Editing an antibody Fv against an MTTase N-terminal domain

The target is the MTTase N-terminal domain of tRNA-2-methylthio-N(6)-dimethylallyladenosine synthase from Staphylococcus aureus.

Target sequence: RTFLIKTYGCQMNAHDTEVIAGILEALGYQATTDINTADVILINTCAIRENAENKVFSEIGNLKHLKKERPDILIGVCGCMSQEESVVNKILKSYQNVDMIFGTHNIHHLPEILEEAYL

Starting antibody Fv, numbered sequentially along each chain: VH: EVQLVQSGAEVKKPGASVKVSCKASGYTFTSYSIHWVRQAPGQGLEWIGGIDPRVTLLFYRRKFQGRVTMTADTSTSTVYMELSSLRSEDTAVYYCARILAIGTPAFAYWGQGTLVTVSS VL: DVQVTQSPSSLSASVGDRVTITCRSSQSVIDSNGKNQLSWYLHKPGKAPQLLIYEASNRLSGVPDRFSGSGSGTDFTLTISSLQPEDFATYYCQQSRNRQITFGQGTKVEIK

A model of the two together, with the target as the first chain:
């Protein structure tokens, strides 16, 4: 299986991306740059301003076509933006192509999340 | 003792939405996913989706994607399922159910069921 | 979607009979740990479904030993070795691979 992480925001997000990639590689996943072939796509975001949030939501929305063509891809949103109740509620209501949402404090649960998702 | 207690019966018109609650007790709420299964009159069991409340991991049956929203409230140990744009064929008994264990998605514990009637 | 098909759709049997119900999945239900993610349920009108068998062959605690499950991959069987009056019900198999859960159409077991 392959993964692609799209990182938006500050330097703390870049660190979290490295941690997440390390976890995925330890589980046997391989990084890819090709969004059209990735099995797992993660949006790692910590937007501070409203127009940056809207850009992130646009990016999530752009992934909807991939889910139609390949229904088994796993799309997740993580990072500090995903810890805000208003953001989580918007994703749950408007972006149902997203399969998982986890905050920065839950990165270490990613192996368990993936095991449950791929049973 | 594990218990799942659901909200009461609902009567809705086509085009409306319904939100059914499922309150869990007798176990650590964040340790197991809760799923929704329905049965229309004269029909078999149909899985709708599920949620793992620990990390907001979501499972949707593809045919319900876009019409169903699931949320969890850890402070009340309650899961909600909202089905929108209701049609007469959505008339069913809706069950919430908890998995036996992580890695074993067999439904060992069930709520009492909630009848949702959609009539014009 | 993974589809599961039960056979027969209904049957009539007498108390004490051996009853066999089959479940066929359109794809293998073996997970990454080598477990068959196939479960069997009993369902009576007005009650919630009751789990009998998980992982193809494991009987849930409290389920009578007359119920047994077997099979692997795509073909599975629920056997009731000696049918009792309380076993009149509809039985469902359920698979849970690829983040999709599907139930069979059900098998109604009627007592003669």
């Amino acid at each position: 299986r392959t993964f692609l992480i799209k990182t938006y925001g500050c330097q703390m997000n870049a660190h979290d991306t490295e941690v997440i990639a390390g976890i995925l590689e330890a589980l046997g996943y391989q990084a890819t740059t090709d969004i059209n072939t990735a099995d797992v796509i993660l949006i790692n975001t910590c937007a501070i301003r409203e127009n940056a949030e809207n850009k992130v939501f646009s990016e999530i929305g752009n992934l909807k076509h991939l889910k139609k063509e390949r229904p088994d891809i796993l799309i997740g949103v993580c990072g500090c933006m995903s810890q805000e109740e208003s953001v989580v509620n918007k994703i749950l209501k408007s972006y149902q192509n997203v399969d998982m949402i986890f905050g920065t404090h839950n990165i270490h649960h990613l192996p368990e999340i993936l095991e449950e998702a791929y049973l | 003792e594990v218990q799942l207690v659901q909200s009461g019966a609902e009567v809705k018109k086509p085009g409306a939405s319904v939100k059914v609650s499922c309150k869990a007790s007798g176990y650590t709420f964040t340790s197991y996913s809760i799923h929704w299964v329905r049965q229309a009159p004269g029909q078999g069991l149909e899985w709708i989706g599920g949620i793992d409340p620990r990390v907001t991991l979501l499972f949707y049956r593809r045919k319900f994607q876009g019409r169903v929203t699931m949320t969890a409230d850890t402070s009340t140990s309650t899961v909600y399922m909202e089905l929108s744009s209701l049609r007469s064929e959505d008339t069913a008994v809706y069950y919430c159910a908890r998995i036996l264990a992580i890695g074993t998605p067999a439904f060992a514990y069930w709520g009492q069921g909630t009848l949702v009637t959609v009539s014009s | 979607d993974v589809q599961v098909t039960q056979s027969p759709s209904s049957l009539s049997a007498s108390v004490g009979d051996r009853v066999t119900i089959t479940c066929r999945s359109s794809q293998s239900v073996i997970d990454s740990n080598g477990k068959n993610q196939l479960s069997w349920y009993l369902h009576k009108p007005g009650k919630a479904p009751q789990l009998l068998i998980y992982e193809a062959s494991n009987r849930l605690s409290g389920v009578p030993d007359r119920f047994s499950g077997s099979g692997s991959g795509t073909d599975f069987t629920l056997t009731i070795s000696s049918l009792q009056p309380e076993d009149f019900a509809t039985y469902y198999c359920q698979q849970s691979r690829n983040r999709q859960i599907t139930f069979g159409q059900g098998t109604k077991v009627e007592i003669k």

All structures and binding outcomes described here are computed predictions, not measurements.

Variant 1 makes the heavy-chain edits L58P and P105R and ranks far lower than the starting design, which remains the running best. Heavy-chain Leu58, in CDR-H2, lies against target Leu92 and shares a backbone hydrogen bond with target Asp99, while Pro105, in CDR-H3, only grazes target Leu119. The variant cannot be placed reliably on the target. Proline has no amide hydrogen and restricts the backbone, so it may disrupt the pairing with Asp99, but this variant does not separate the two edits.

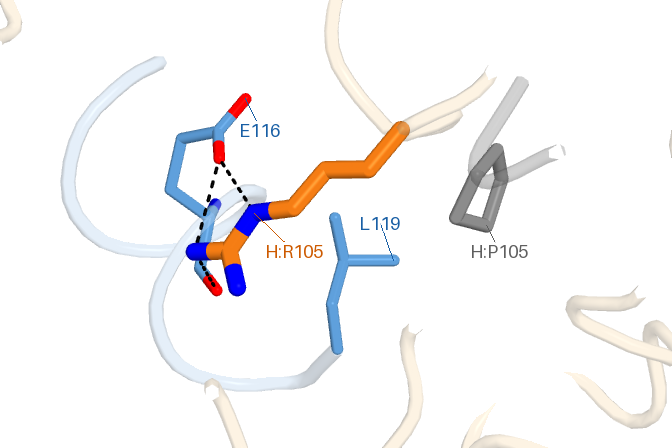
Heavy-chain P105R is shown with the old side chain in gray, the new one in orange, and target Glu116 and Leu119 in blue. Here and below, any dashes link polar atoms that lie close in one sampled model; the discussion ignores those that don't recur across predictions.

Variant 2, with heavy-chain T56I and light-chain S32K, is a far better predicted binder and becomes the running best. Heavy-chain Ile56 keeps the threonine's contact with target Leu92 and its backbone hydrogen bond with target Ile101, though not its packing against Ile101. In CDR-L1, Lys32 reaches target Glu115, where serine has no lasting partner, and light-chain Asn98 loses a backbone bond to target Leu119. Either a wholly nonpolar side chain beside Leu92 or a positive charge near Glu115 could explain the gain.

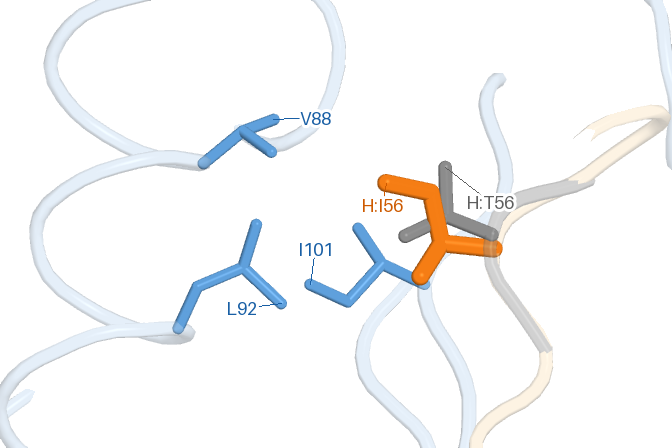
Heavy-chain T56I is shown with target Val88, Leu92 and Ile101.

Variant 3 carries light-chain R97M and R99I and is a far poorer predicted binder than the running best. Of these CDR-L3 residues, Arg97 only brushes target Leu119, whereas Arg99 hydrogen-bonds to the backbone of target Asp72 and Ile73 and rests on Ala117. No dependable pose emerges after the edits. Isoleucine's side chain cannot donate hydrogen bonds, which makes position 99 the likelier source of the loss.

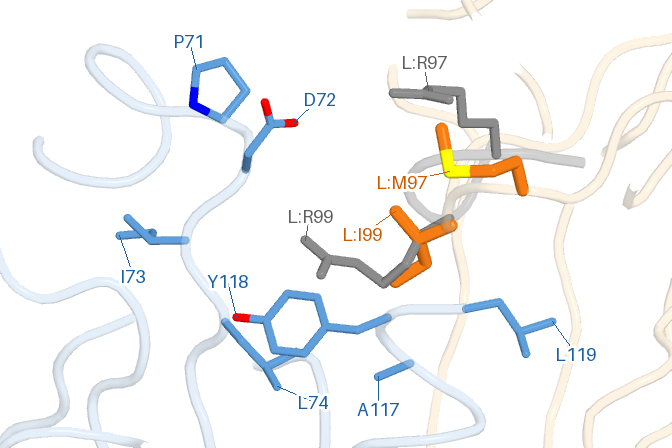
Light-chain R97M and R99I are shown with target Asp72, Ile73, Ala117 and Leu119.

Variant 4 combines heavy-chain I102D with light-chain R99S and ranks far lower. Its placement on the target is uncertain, so only the old contacts offer clues. Heavy-chain Ile102 sits against target Glu116, where an aspartate would bring two negative charges together. Serine is probably too short to replace the bonds from light-chain Arg99 to the target backbone. Either change could be responsible.

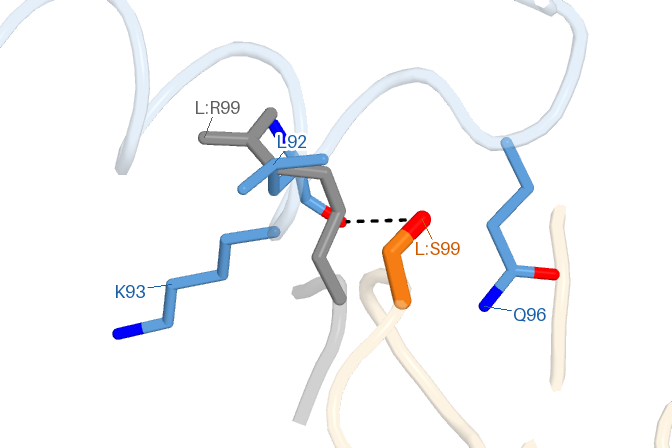
Light-chain R99S is shown with target Leu92, Lys93 and Gln96, with the old binder laid onto the new pose.

Variant 5, with heavy-chain V55N and F59Y, is a far poorer predicted binder. Heavy-chain Val55 nestles against target Asn106 and Ile113; asparagine still touches Ile113 and hydrogen-bonds to Asn106. At heavy-chain position 59, packing against target Glu116 gives way to a hydrogen bond with its backbone, and nearby Leu57 loses target Ile113. Both edits trade packing for polar contacts, which may not repay the cost of taking polar groups out of water.

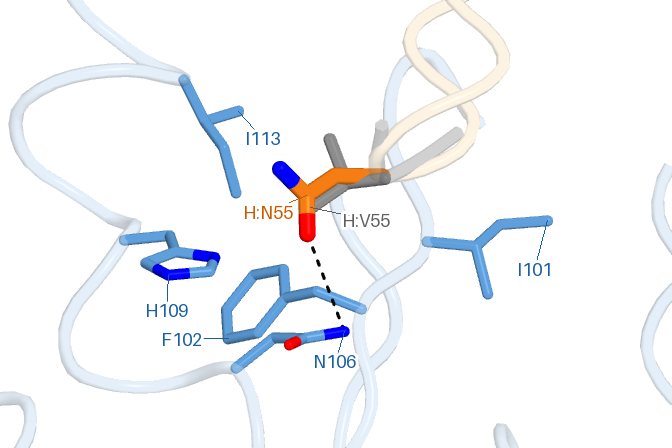
Heavy-chain V55N is shown with target Phe102, Asn106, His109 and Ile113.

Variant 6 makes the single edit heavy-chain D52V and ranks lower. Heavy-chain Asp52 lies against target Glu116 despite their like charges. Valine keeps the contact and removes the repulsion, but heavy-chain Arg54 loses its salt bridge to Glu116, and heavy-chain Leu57 and Thr71 lose packing, although other contacts form. Removing the charge is evidently not enough, perhaps because a nonpolar side chain is a poor neighbor for a carboxylate.

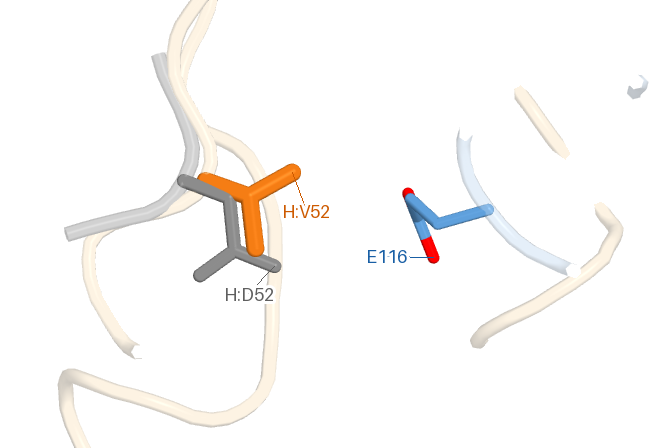
Heavy-chain D52V is shown with target Glu116.

Variant 7 pairs heavy-chain I56L with light-chain D31Y and ranks about the same, so neither edit is kept. Heavy-chain Leu56 preserves both the contact with target Leu92 and the backbone bond with Ile101, suggesting that either aliphatic shape fits. Light-chain residue 31 shifts from target Leu119 to Tyr118, exchanging one packing partner for another.

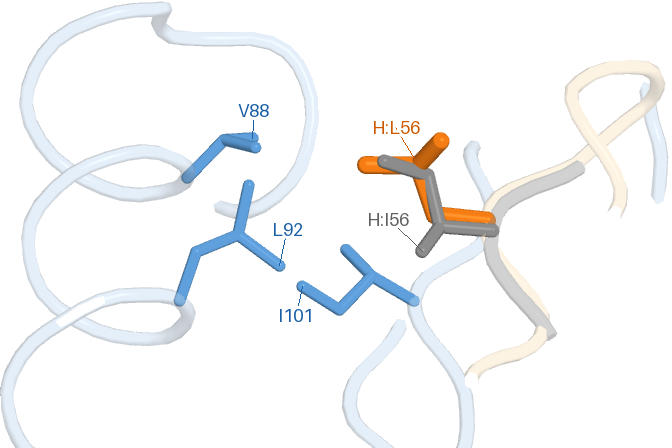
Heavy-chain I56L is shown with target Val88, Leu92 and Ile101.

Variant 8, light-chain K32R, is about level with the running best and is not adopted. The lysine touches target Glu115, while arginine lies against both Glu115 and Tyr118 and hydrogen-bonds to their backbones. It also approaches the like charge of target Arg1, and heavy-chain Gly66 loses a bond to target Gln96. These costs may offset the added contacts.

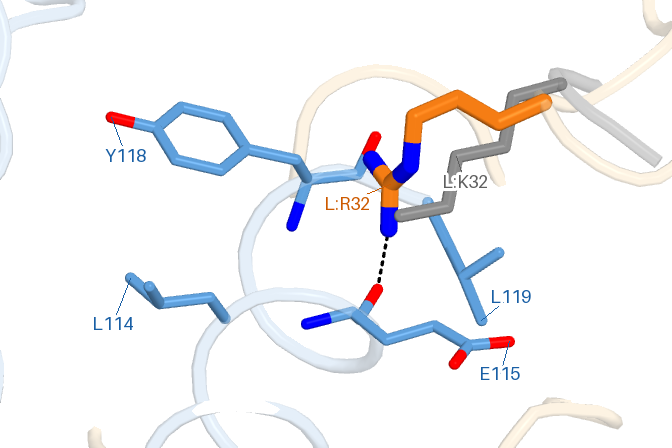
Light-chain K32R is shown with target Leu114, Glu115, Tyr118 and Leu119.

Variant 9 joins heavy-chain D52V to light-chain N36D and is a poorer predicted binder. Heavy-chain Val52 hardly reaches target Glu116, against which the aspartate rests, and light-chain residue 36 has no stable target contact in either form. The result agrees with variant 6 and points to the valine, although an indirect effect of N36D cannot be excluded.

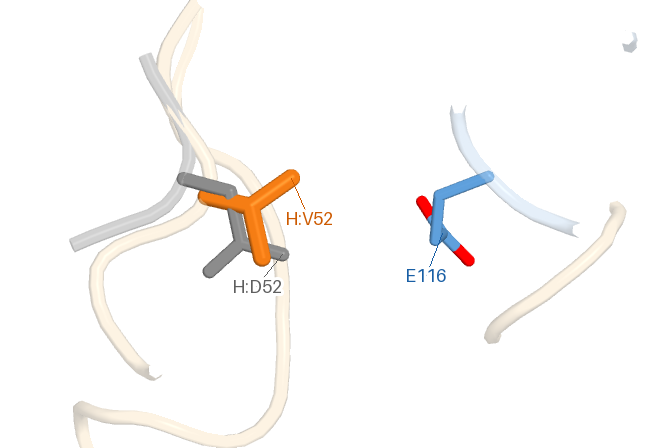
Heavy-chain D52V is shown beside target Glu116.

Variant 10 introduces heavy-chain R54H, and the ranking hardly moves. Arginine forms a salt bridge with target Glu116, whereas the shorter, mostly neutral histidine only skims target Asn106 and His109. That bridge appears to contribute little, as is common when water competes for the charges. The running best retains the arginine.

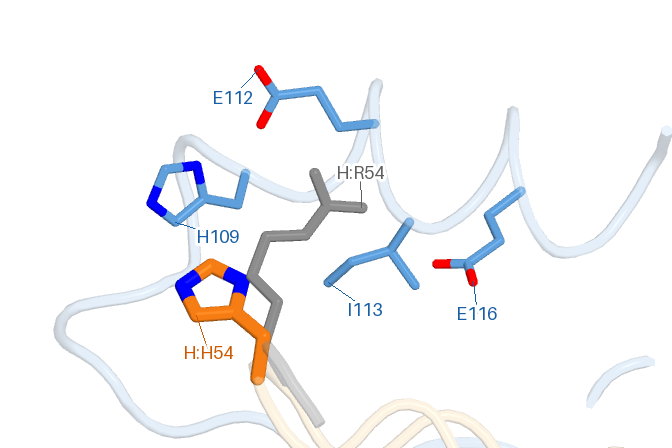
Heavy-chain R54H is shown with target His109, Glu112, Ile113 and Glu116.

Variant 11, light-chain K32S, restores the starting serine and ranks about the same. The contact with target Glu115 disappears at no evident cost. Because this variant differs from the start only by heavy-chain T56I, it assigns most of the large gain in variant 2 to that edit, plausibly through a better match to the nonpolar surface at target Leu92 and Ile101. Light-chain Lys32 stays in the running best.

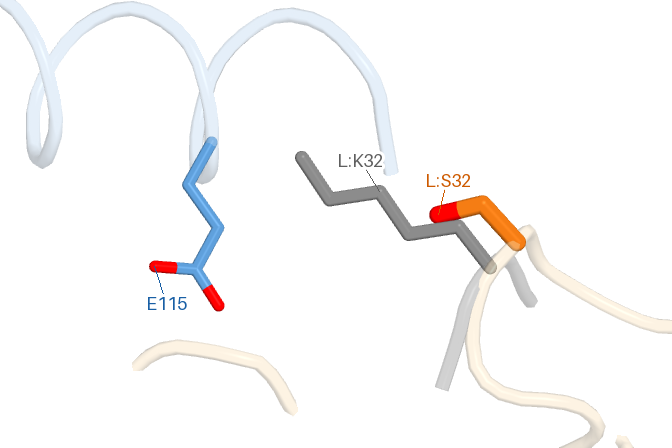
Light-chain K32S is shown with target Glu115.

Variant 12 makes the edit heavy-chain D52N, ranks higher and becomes the running best. Asparagine is nearly the size of aspartate, but its neutral amide donates a hydrogen bond to target Glu116 where two negative charges previously met. Heavy-chain Ser33 also gains a bond to Glu116, while Arg54 gives up its salt bridge. Valine removes the same charge yet ranks lower, so the benefit probably comes from relieving repulsion while giving the glutamate a polar partner.

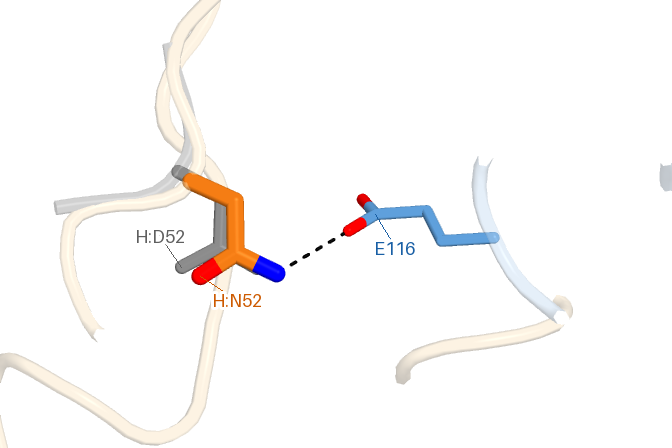
Heavy-chain D52N is shown with target Glu116.

Variant 13, with heavy-chain S31D and I102F, is neither a better nor a poorer predicted binder and is set aside. Heavy-chain residue 31 makes no lasting target contact before or after. At heavy-chain position 102, isoleucine touches only target Glu116, while the phenylalanine ring spreads across Glu112, Glu115 and Glu116. The broader contact may be offset by losses elsewhere, including the packing of heavy-chain Pro105 and light-chain Asp31 against target Leu119.

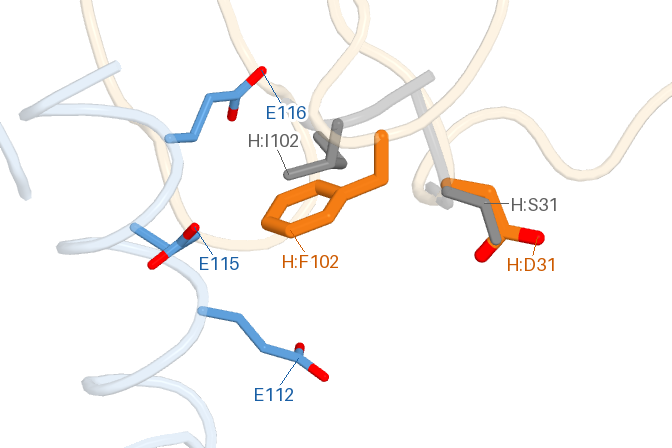
Heavy-chain I102F and S31D are shown with target Glu112, Glu115 and Glu116.

Variant 14 combines heavy-chain P105R with light-chain L60A and ranks alongside the running best, which is unchanged. Arginine, like proline, leans on target Leu119, and light-chain residue 60 has no steady partner on the target either way. Light-chain Lys32 gains bonds to the backbone of target Tyr118 and Leu119, while heavy-chain Ile102 loses target Glu116. Since P105R is tolerated here, L58P is the more probable cause of the drop in variant 1.

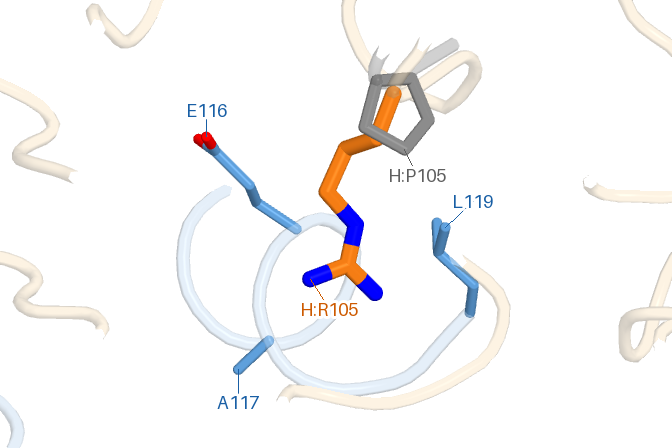
Heavy-chain P105R is shown with target Glu116, Ala117 and Leu119.

Variant 15, with heavy-chain I102F and P105R, is a slightly better predicted binder, and both edits are carried forward. Heavy-chain Phe102 extends the isoleucine's contact with target Glu116 to Glu112 and Glu115. Heavy-chain Arg105 keeps the contact with target Leu119 and adds a hydrogen bond to the Glu116 backbone. A ring lying over the glutamates' methylene groups, with a positive charge nearby, plausibly suits this acidic helix. Neither edit brings a gain with its earlier partner, so the small advance may depend on the pair.

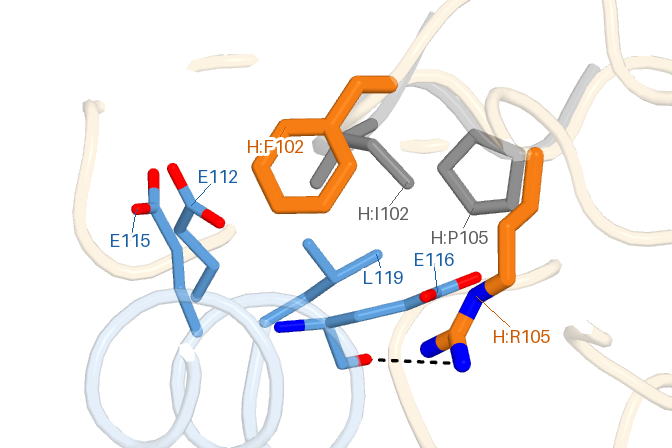
Heavy-chain I102F and P105R are shown with target Glu112, Glu115, Glu116 and Leu119.

Variant 16 carries heavy-chain N52K and R105N and ranks about level with the new running best, so it is not kept. Heavy-chain Lys52 replaces the hydrogen bond to target Glu116 with a salt bridge. Heavy-chain Asn105 loses the arginine's bond to the target backbone and scarcely meets Leu119. A gain at one position may cancel a loss at the other, or both edits may be nearly neutral.

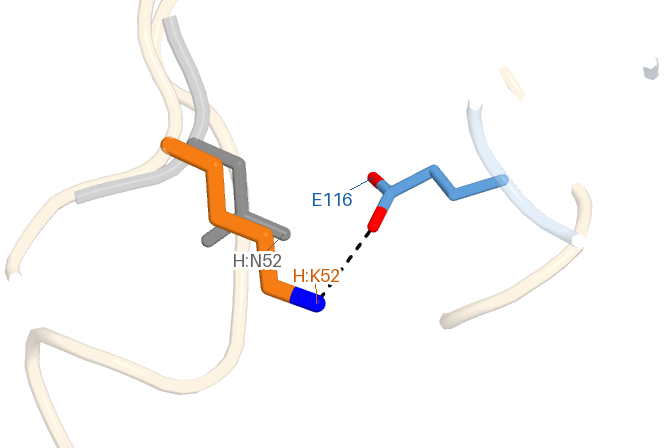
Heavy-chain N52K is shown with target Glu116.

Variant 17, with heavy-chain F102Y and R105F, ranks lower. Heavy-chain Tyr102 adds a hydrogen bond to the backbone of target Glu112 but no longer covers Glu115. Heavy-chain Phe105 touches target Glu116 and Leu119 without the arginine's hydrogen bond, and heavy-chain Arg54 loses a salt bridge to Glu112. Removing a positive charge beside the acidic helix could be costly, as could accommodating the hydroxyl; the two effects are not separated.

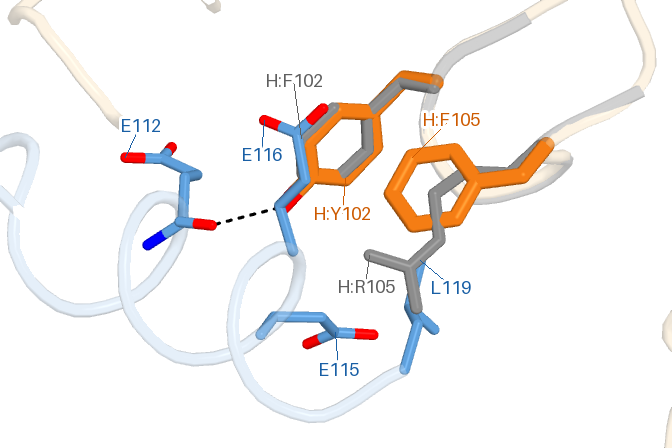
Heavy-chain F102Y and R105F are shown with target Glu112, Glu115, Glu116 and Leu119.

Variant 18 pairs heavy-chain G103L with light-chain Q37R and is a poorer predicted binder. The glycine only grazes target Leu119, whereas leucine presses against Glu115, Glu116 and Leu119. Light-chain Gln37 touches target Leu119, but arginine there finds no stable partner. The added packing may not compensate for that loss, or CDR-H3 may need the backbone freedom of glycine.

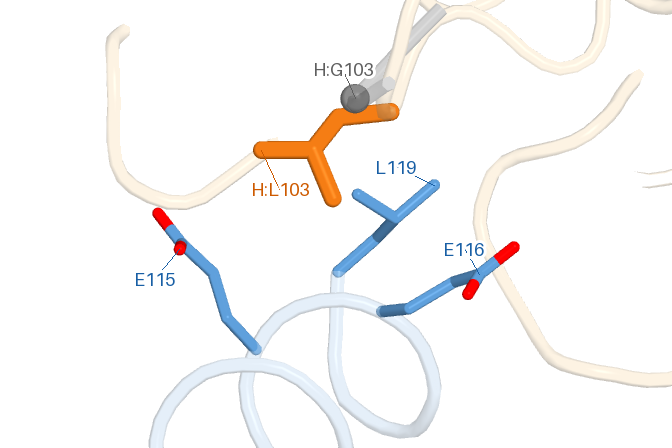
Heavy-chain G103L is shown with target Glu115, Glu116 and Leu119.

Variant 19 makes the single edit light-chain R99V and ranks far lower. In the running best, light-chain Arg99 forms a salt bridge with target Asp99 and rests on Ala117, despite the nearby positive charge of target Lys67. Valine holds no lasting contact with the target. This isolates the importance of the arginine, probably for its reach and polar tip, and suggests that its removal also contributes to the large drops in variants 3 and 4.

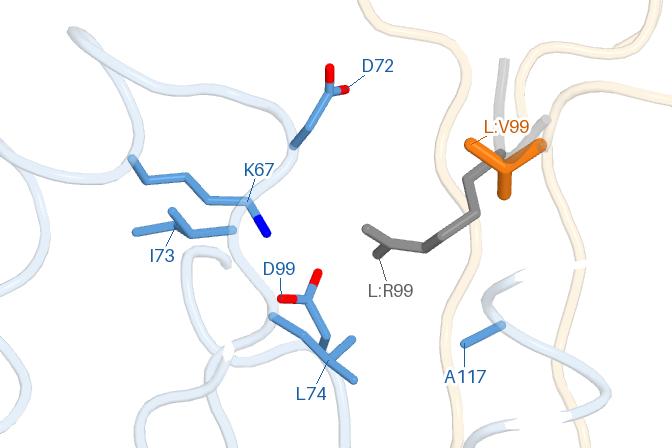
Light-chain R99V is shown with target Lys67, Asp72, Ile73, Asp99 and Ala117.

The best design overall is variant 15, a far better predicted binder than the start, with a confidently modelled interface. It carries heavy-chain D52N, T56I, I102F and P105R, together with light-chain S32K.

Final sequence: VH: EVQLVQSGAEVKKPGASVKVSCKASGYTFTSYSIHWVRQAPGQGLEWIGGINPRVILLFYRRKFQGRVTMTADTSTSTVYMELSSLRSEDTAVYYCARILAFGTRAFAYWGQGTLVTVSS VL: DVQVTQSPSSLSASVGDRVTITCRSSQSVIDKNGKNQLSWYLHKPGKAPQLLIYEASNRLSGVPDRFSGSGSGTDFTLTISSLQPEDFATYYCQQSRNRQITFGQGTKVEIK

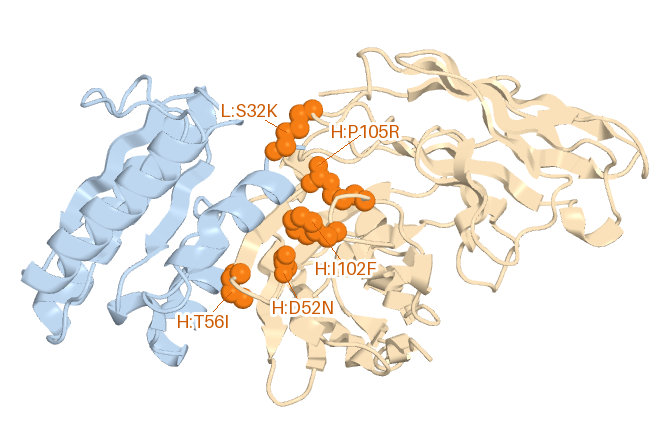
The whole final complex is shown with the target in pale blue, the binder in pale orange, and the side chains that differ from the start as orange spheres.

The predictions favor a binder whose CDR-H2 pairs its backbone with target Asp99 and Ile101 and lays nonpolar side chains, at heavy-chain positions 55 to 59, against target Leu92, Ile101, Ile113 and their neighbors. An aliphatic residue at heavy-chain position 56 gives the largest gain, with isoleucine retained and leucine apparently tolerated. Light-chain position 99 calls for arginine, which can reach target Asp99 or the backbone at Asp72 and Ile73.

Along the target's acidic helix, the predictions favor a hydrogen-bond donor such as asparagine at heavy-chain position 52, facing Glu116, and more weakly the combination of heavy-chain Phe102 and Arg105. Heavy-chain position 54 and light-chain position 32 accept the substitutions tried. They disfavor replacing light-chain Arg99 or putting valine at heavy-chain position 52. On the less direct evidence of paired edits, they also disfavor proline at heavy-chain position 58, more polar residues at heavy-chain positions 55 and 59, heavy-chain Tyr102 with Phe105, and heavy-chain Leu103 with light-chain Arg37. Extra hydrogen bonds or bulk alone do not reliably improve predicted binding to this target.